A binder to this site has to cover exposed aromatic and aliphatic side chains, spread over a helix and a neighboring strand, while accommodating the charged groups around them. The target was a two-component system response regulator from Nitrospinota, possibly a single domain of the protein.

Target sequence: MIDSNKKHIVLVVEDDADDFFLISRILKTVDFKFKFDIIWVKDGLEAMDYLLRREKWQDPALSPLPSLILLDINMPKKNGLEVLKEIKTHETLKNLITIIFTSSKNELNIVLSYELGANSYIHKSSEIDQLEKKIKLLFSYWLEVAELPSRASDHSS

Starting minibinder, 65 residues: MTKERAKELIDEYQRRGAIINRKSSEGSELNKLSDEELKELVEDAEEIGLEKWEISMLKFVLEDR

In silico complex, binder last:
Amino acid sequence: MIDSNKKHIVLVVEDDADDFFLISRILKTVDFKFKFDIIWVKDGLEAMDYLLRREKWQDPALSPLPSLILLDINMPKKNGLEVLKEIKTHETLKNLITIIFTSSKNELNIVLSYELGANSYIHKSSEIDQLEKKIKLLFSYWLEVAELPSRASDHSS
Amino acid sequence: MTKERAKELIDEYQRRGAIINRKSSEGSELNKLSDEELKELVEDAEEIGLEKWEISMLKFVLEDR
């Protein structure tokens, strides 16, 4: 089976609903040349439940592995750096493209994110036009230009 | 509508990954509410005790109608 037409799944890990819906509104205005669905989880514990198919995410049909993870840092209880570490040390999850997408201004988090295996680190802009530009570039690069490991691993026939 | 039922509809909608793709969302129980039922739920949301993120989601769904 040729898998060139697979719809992408993007997992957005974001505890601020206003930020999530702003990103969503921006994405609805862009005419991308690829198809994708967004799945939203509200904190790092729910992110791991999704990725490990636990609790309400047990059904694989409702929890497909994502092509891309957008991960905020500042979340209560299990923050984004903790989630990043869990993903990148897990045998079956470590190859998932994981991008820190955060308003955090702590420059140490950039270094820590890359040391933990982040594929990219992007500051959320407070200015809408800059945020839109970043989101367009981010989605176009990872979902149109880049070759993704999950596509390669799913092509087993 | 009760708080518990509203939360069930919201959780089911979230799990379907429906937020961006309208075809994925058309089958959700939340989207089966009429425009008037959804408006009433949004108006009542704080009183029945929904959380801020739940209210934001209901408003987003209504806005998309």

All structures and binding changes described here came from a prediction model's assessment of each variant, and none was measured.

At the start, the binder's fourth helix lay across the target's Phe21 and Trp40, its loop residues Ile19 and Ile20 filled in alongside, and its first helix reached the target's Lys56 and Trp57. This design was the first reference, and each round was built on and compared with the best design so far.

The first round changed the binder's Phe60 to Trp, in the fourth helix, where the phenyl ring had rested on the target's Phe21, Ser24 and Arg25. Predicted affinity was higher. The indole kept those partners and reached Lys28 too, probably because a broader ring covers more of the long basic side chains. Trp60 entered the reference.

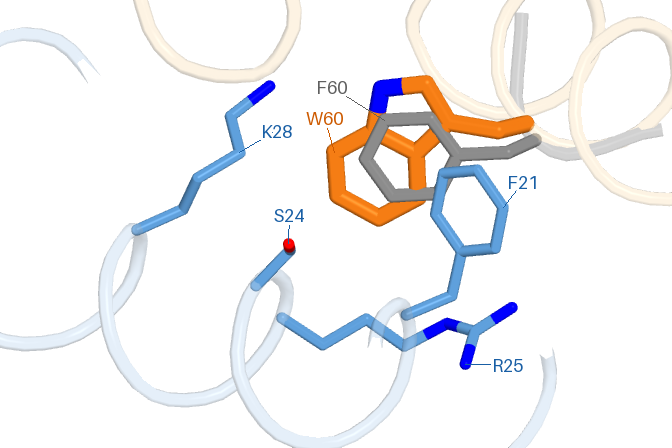
Phe60 to Trp, with the old side chain gray, the new one orange, and the target's Phe21, Ser24, Arg25 and Lys28 blue. Only one of the repeated predictions is pictured each time, with dashes for its possible hydrogen bonds; the text goes by what most predictions agree on, which may be fewer bonds.

Next came Gly17 to Ser, at a binder loop position that only grazed the target's strand at Asp37, Ile38 and Ile39. The predicted loss was large, and the model could not place the binder reliably. The loop may need a backbone conformation that glycine adopts most easily.

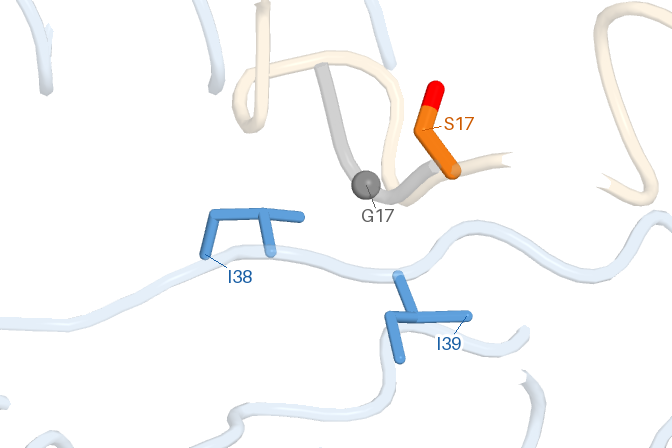
Gly17 to Ser beside the target's Ile38 and Ile39.

Round three combined Ser24 to Gly, at a second-helix position with no lasting target contact, and Trp60 to Phe, which took the indole off the target's helix. The calculation disfavored the pair and gave no dependable binding mode. Glycine could have loosened the binder's helix, adding to the cost of the smaller ring.

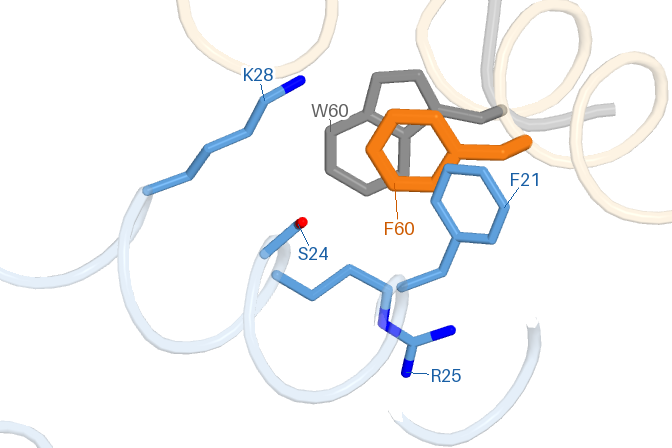
Trp60 to Phe near the target's Phe21, Ser24, Arg25 and Lys28.

In the fourth helix, the binder's Ser56 touched only the target's Phe21, and round four changed it to Met. The predicted effect was positive. Methionine lay against Ala17, Asp18 and Phe21, suggesting that its flexible, nonpolar chain filled space serine had left open. Elsewhere, the binder's Ser24 gained a hydrogen bond to the target's Asp37. Met56 was carried forward with Trp60.

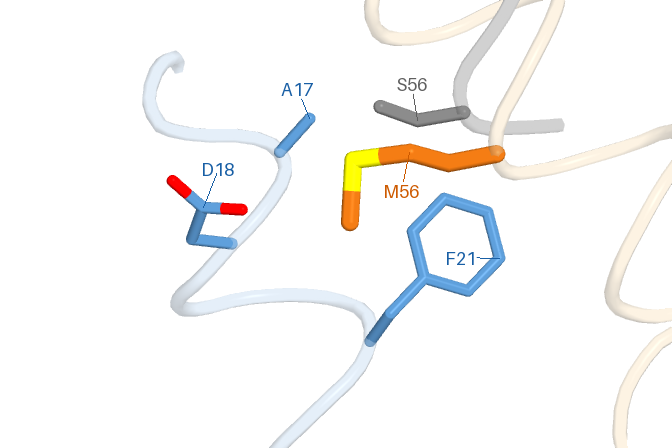
Ser56 to Met against the target's Ala17, Asp18 and Phe21.

Round five tried Gln14 to Arg in the first helix, where the glutamine hydrogen-bonded to the backbone of the target's Trp40. Predicted affinity was much lower. With the binder's placement uncertain, there were no trustworthy contacts to explain why.

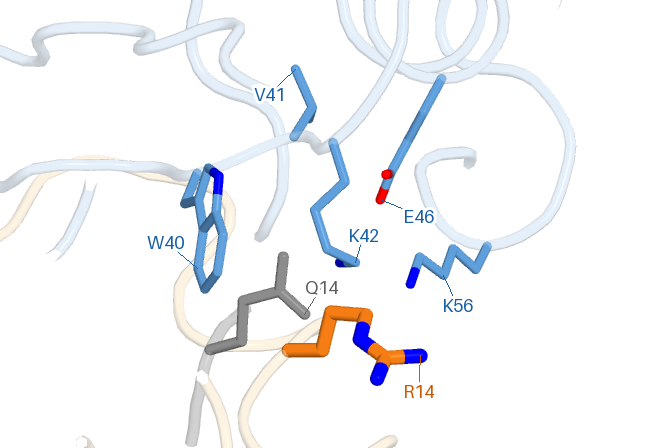
Gln14 to Arg, laid onto the earlier design's pose, near the target's Trp40, Lys42, Glu46 and Lys56.

The sixth round paired Ser24 to Val with Met57 to Trp. The binder's serine had bonded to Asp37, and its methionine had sat on the target's Phe21 and Trp40. The result was a predicted loss. Trp57 added the target's Phe20 to those contacts, but Val24 held on to nothing. The missing hydrogen bond or an overly bulky ring could each be responsible.

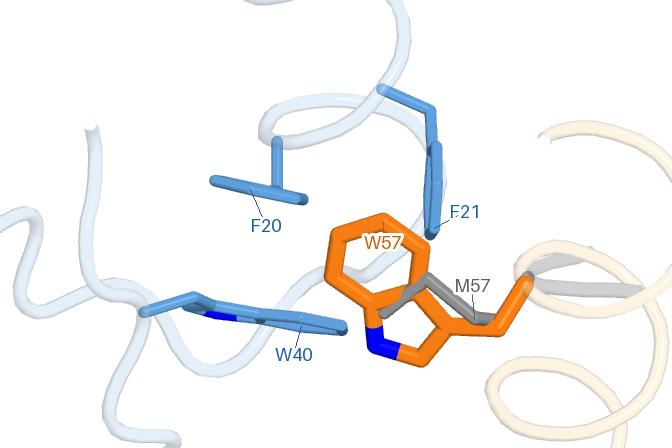
Met57 to Trp among the target's Phe20, Phe21 and Trp40.

Gln14 to Ile and Asn21 to Tyr followed, replacing the binder's backbone-bonding glutamine and a loop residue that brushed the target's Lys7, Phe36 and Asp37. The calculation strongly disfavored them and found no convincing pose. Isoleucine's side chain cannot hydrogen-bond, though the tyrosine may also have contributed.

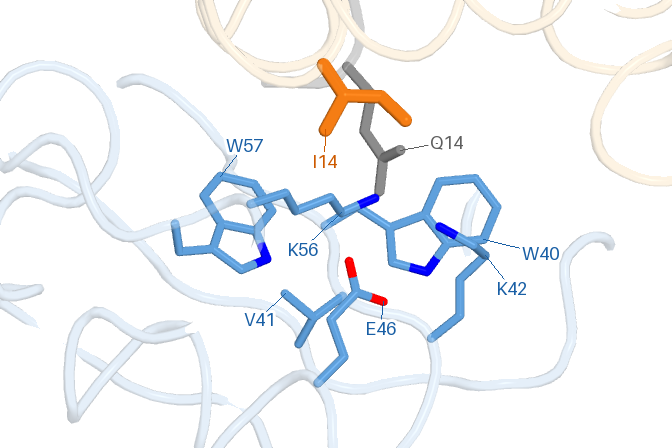
Gln14 to Ile, laid onto the earlier design's pose, near the target's Trp40, Lys42, Glu46 and Lys56.

Round eight made Lys52 to Ser and Trp60 to Phe, both in the fourth helix. The lysine had formed a salt bridge with the target's Asp18, and the tryptophan had spanned Phe21 to Lys28. Predicted affinity fell sharply, and the docking became uncertain. Weakening two separate holds of one helix may have been too much.

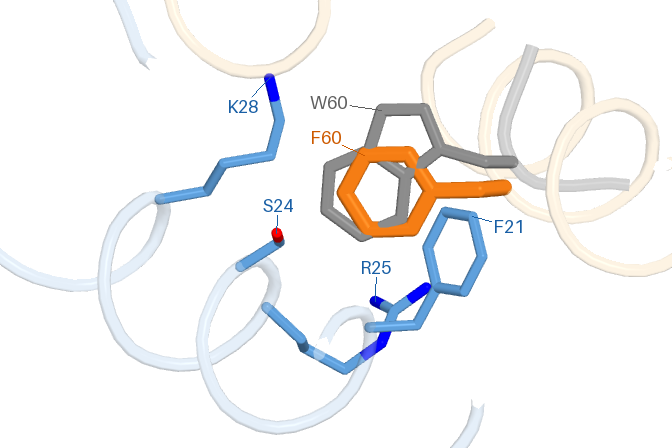
Trp60 to Phe beside the target's Phe21, Ser24, Arg25 and Lys28.

In round nine, Ser24 to Gln replaced the binder's partner for Asp37, while Trp60 to Phe again shrank the ring on the target's helix. The predicted effect was negative. Phe60 touched the same residues as the indole, presumably over less area, and Gln24 found no steady partner. Their separate costs could not be distinguished.

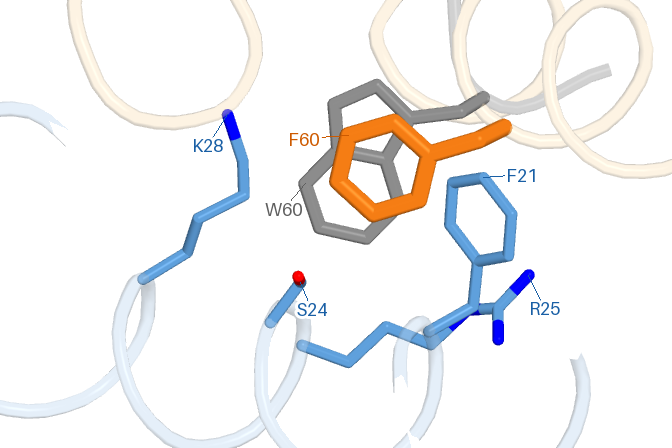
Trp60 to Phe with the target's Phe21, Ser24, Arg25 and Lys28.

The tenth round altered the first helix with Asp11 to Glu and Arg15 to Ser. The aspartate had paired with the target's Lys56, and the arginine had leaned on Trp57. Predicted affinity was essentially unchanged, and the reference stood. Glu11 lost the salt bridge and Ser15 only skimmed Trp57 and Leu62, so this edge of the interface seemed to contribute little.

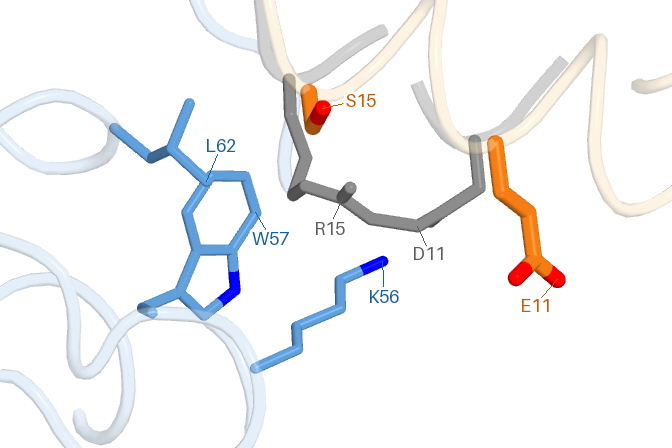
Arg15 to Ser and Asp11 to Glu near the target's Lys56, Trp57 and Leu62.

Round eleven joined Gly17 to Ser, beside the target's strand, with Arg22 to Asn, at a second-helix position lacking a regular target partner. A large predicted loss followed, with no well-defined pose. Ser17 had already behaved this way alone, and Asn22 did not rescue it.

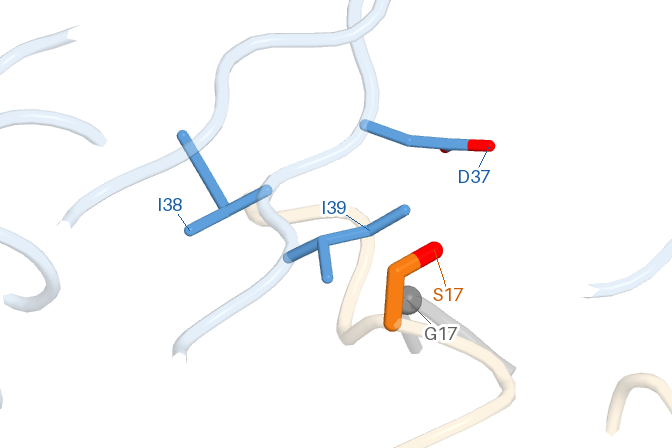
Gly17 to Ser next to the target's Asp37, Ile38 and Ile39.

Round twelve combined Gln14 to Arg, at the binder's link to the Trp40 backbone, with Asp44 to Glu, at a third-helix position that did not engage the target. The predicted gain was large. Arg14 kept the backbone hydrogen bond, packed against Trp40 and Lys42, and formed a salt bridge with Glu46, despite the nearby positive charges of Lys42 and Lys56. Glu44 made no lasting target contact. Arginine's reach and charge plausibly suit this spot, but it had been strongly disfavored alone, and the contacts do not explain the reversal. The credit belonged to the pair, and both entered the reference.

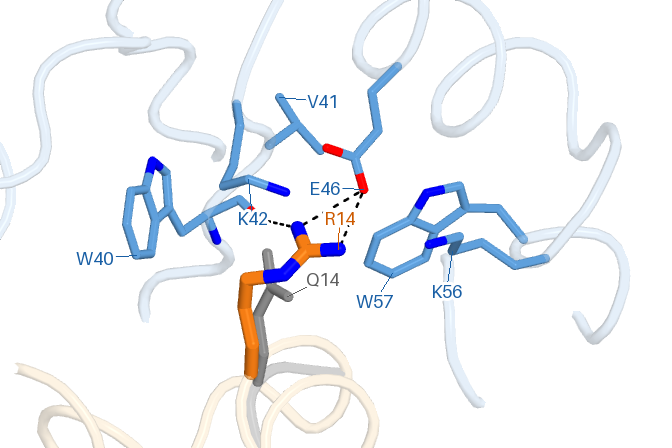
Gln14 to Arg among the target's Trp40, Lys42, Glu46 and Lys56.

Gly17 to Ala then put a methyl group where the binder's loop passed lightly over Asp37, Ile38 and Ile39. Predicted affinity was lower. Alanine did pack against the target's Ile39, but that apparently failed to offset the cost of giving this loop position a side chain.

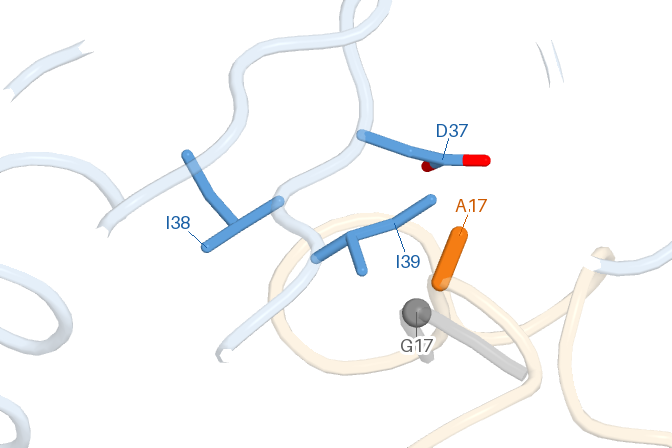
Gly17 to Ala against the target's Asp37, Ile38 and Ile39.

Round fourteen made Arg15 to Glu and Ile19 to Ala. The binder's arginine had lain against Trp57 and the like-charged Lys56, and its isoleucine against the target's Phe20 and Ile38. The combination was disfavored by the calculation. Glu15 gained a salt bridge to Lys56, but Ala19 no longer reached Ile38. The binder's Asn21 settled onto Asp37, while its Ile20 left Phe36 and its Ser24 lost the hydrogen bond. Poorer loop packing probably outweighed the better charge match.

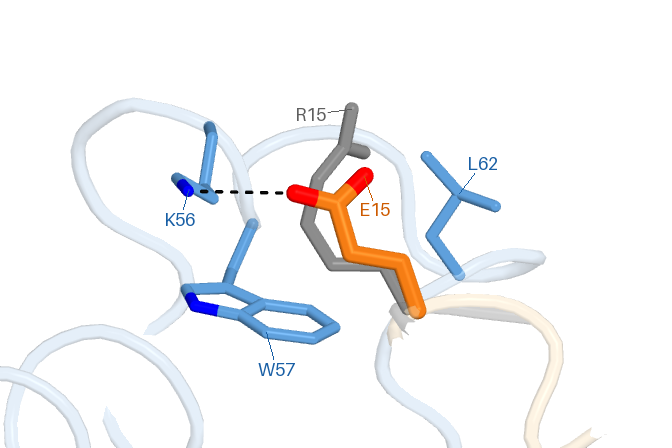
Arg15 to Glu near the target's Lys56, Trp57 and Leu62.

Arg15 to Thr came next, at the same Lys56 and Trp57 contact, together with Asp64 to Asn, at the fourth helix's salt bridge to the target's Lys28. The predicted effect was strongly negative. Thr15 retained only Trp57, Asn64 touched Lys28 without a charge to pair with it, and the binder's Ser24 let go of Asp37. Since position 15 had earlier tolerated serine, the neutralized acid was the likelier cause, though it was not tested alone.

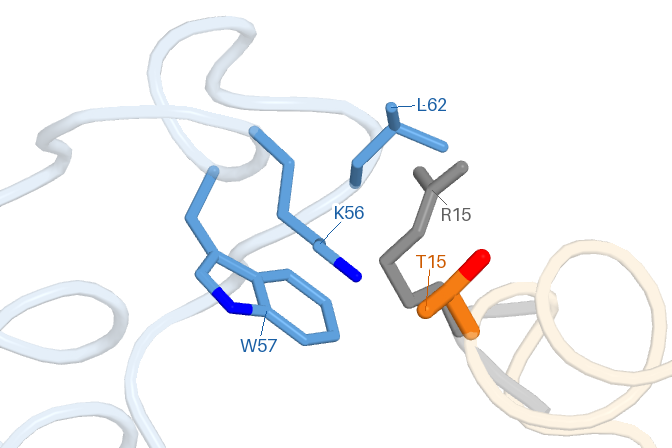
Arg15 to Thr near the target's Lys56, Trp57 and Leu62.

Round sixteen lengthened the binder's partner for Lys28 with Asp64 to Glu. Predicted affinity stayed about level, and the mutation was not kept. The salt bridge survived, suggesting that charge mattered more here than length.

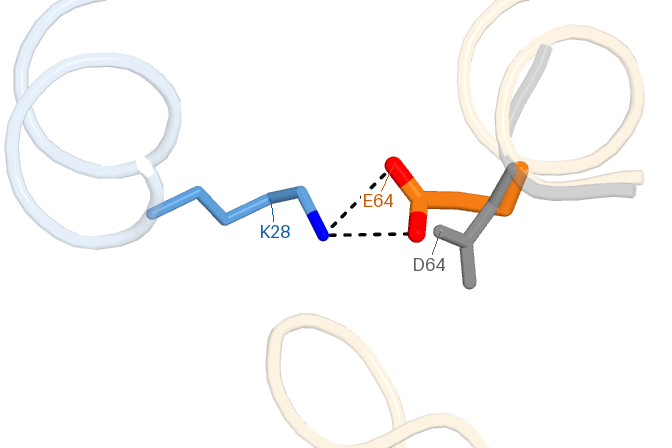
Asp64 to Glu facing the target's Lys28.

Round seventeen brought together Gly17 to Tyr, next to the target's strand, and Lys52 to Thr, at the salt bridge to Asp18. Predicted affinity dropped steeply. For all its size, Tyr17 still only grazed Asp37, Ile38 and Ile39, and Thr52 had no steady partner. Loop strain and the lost ion pair may both have counted.

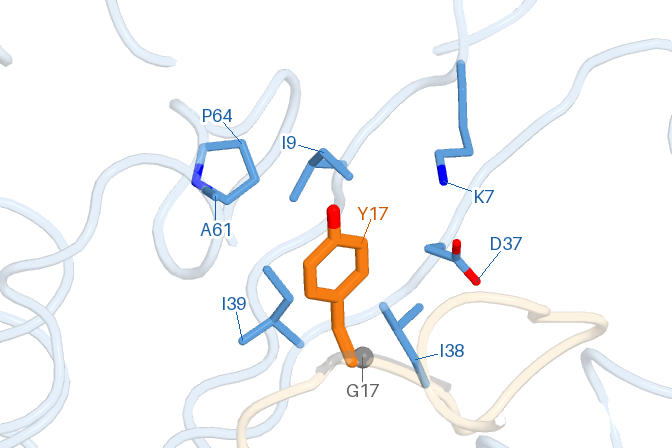
Gly17 to Tyr near the target's Asp37, Ile38, Ile39, Ala61 and Pro64.

The best design was the reference from round twelve, carrying Gln14 to Arg, Asp44 to Glu, Ser56 to Met and Phe60 to Trp. Its interface was modelled with confidence, and its predicted affinity was far above that of the start.

Final sequence: MTKERAKELIDEYRRRGAIINRKSSEGSELNKLSDEELKELVEEAEEIGLEKWEIMMLKWVLEDR

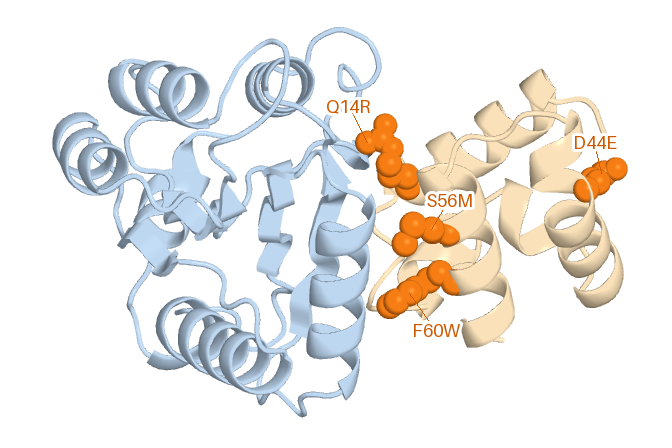
The final complex, with the target pale blue, the binder pale orange, and side chains that differ from the start as orange spheres.

For this target, the predictions favor generous nonpolar coverage of Phe21 and Trp40, supplied by the binder's Trp53, Met56, Met57 and Trp60, with Ile19 and Ile20 packing toward Ile38. They favor complementary charges around that core: a lysine at binder position 52 for Asp18, and acids at 63 and 64 for Arg25 and Lys28. Position 14 appears to need a hydrogen-bond donor for the Trp40 backbone, with arginine favored only alongside Glu44. Binder Ser24 is best kept for Asp37, while positions 11 and 15 look more forgiving. The predictions argue against any side chain tried at position 17 and against a smaller ring at 60. On the weaker evidence of paired mutations, they also discourage trimming Ile19, enlarging Met57, or neutralizing position 52 or 64.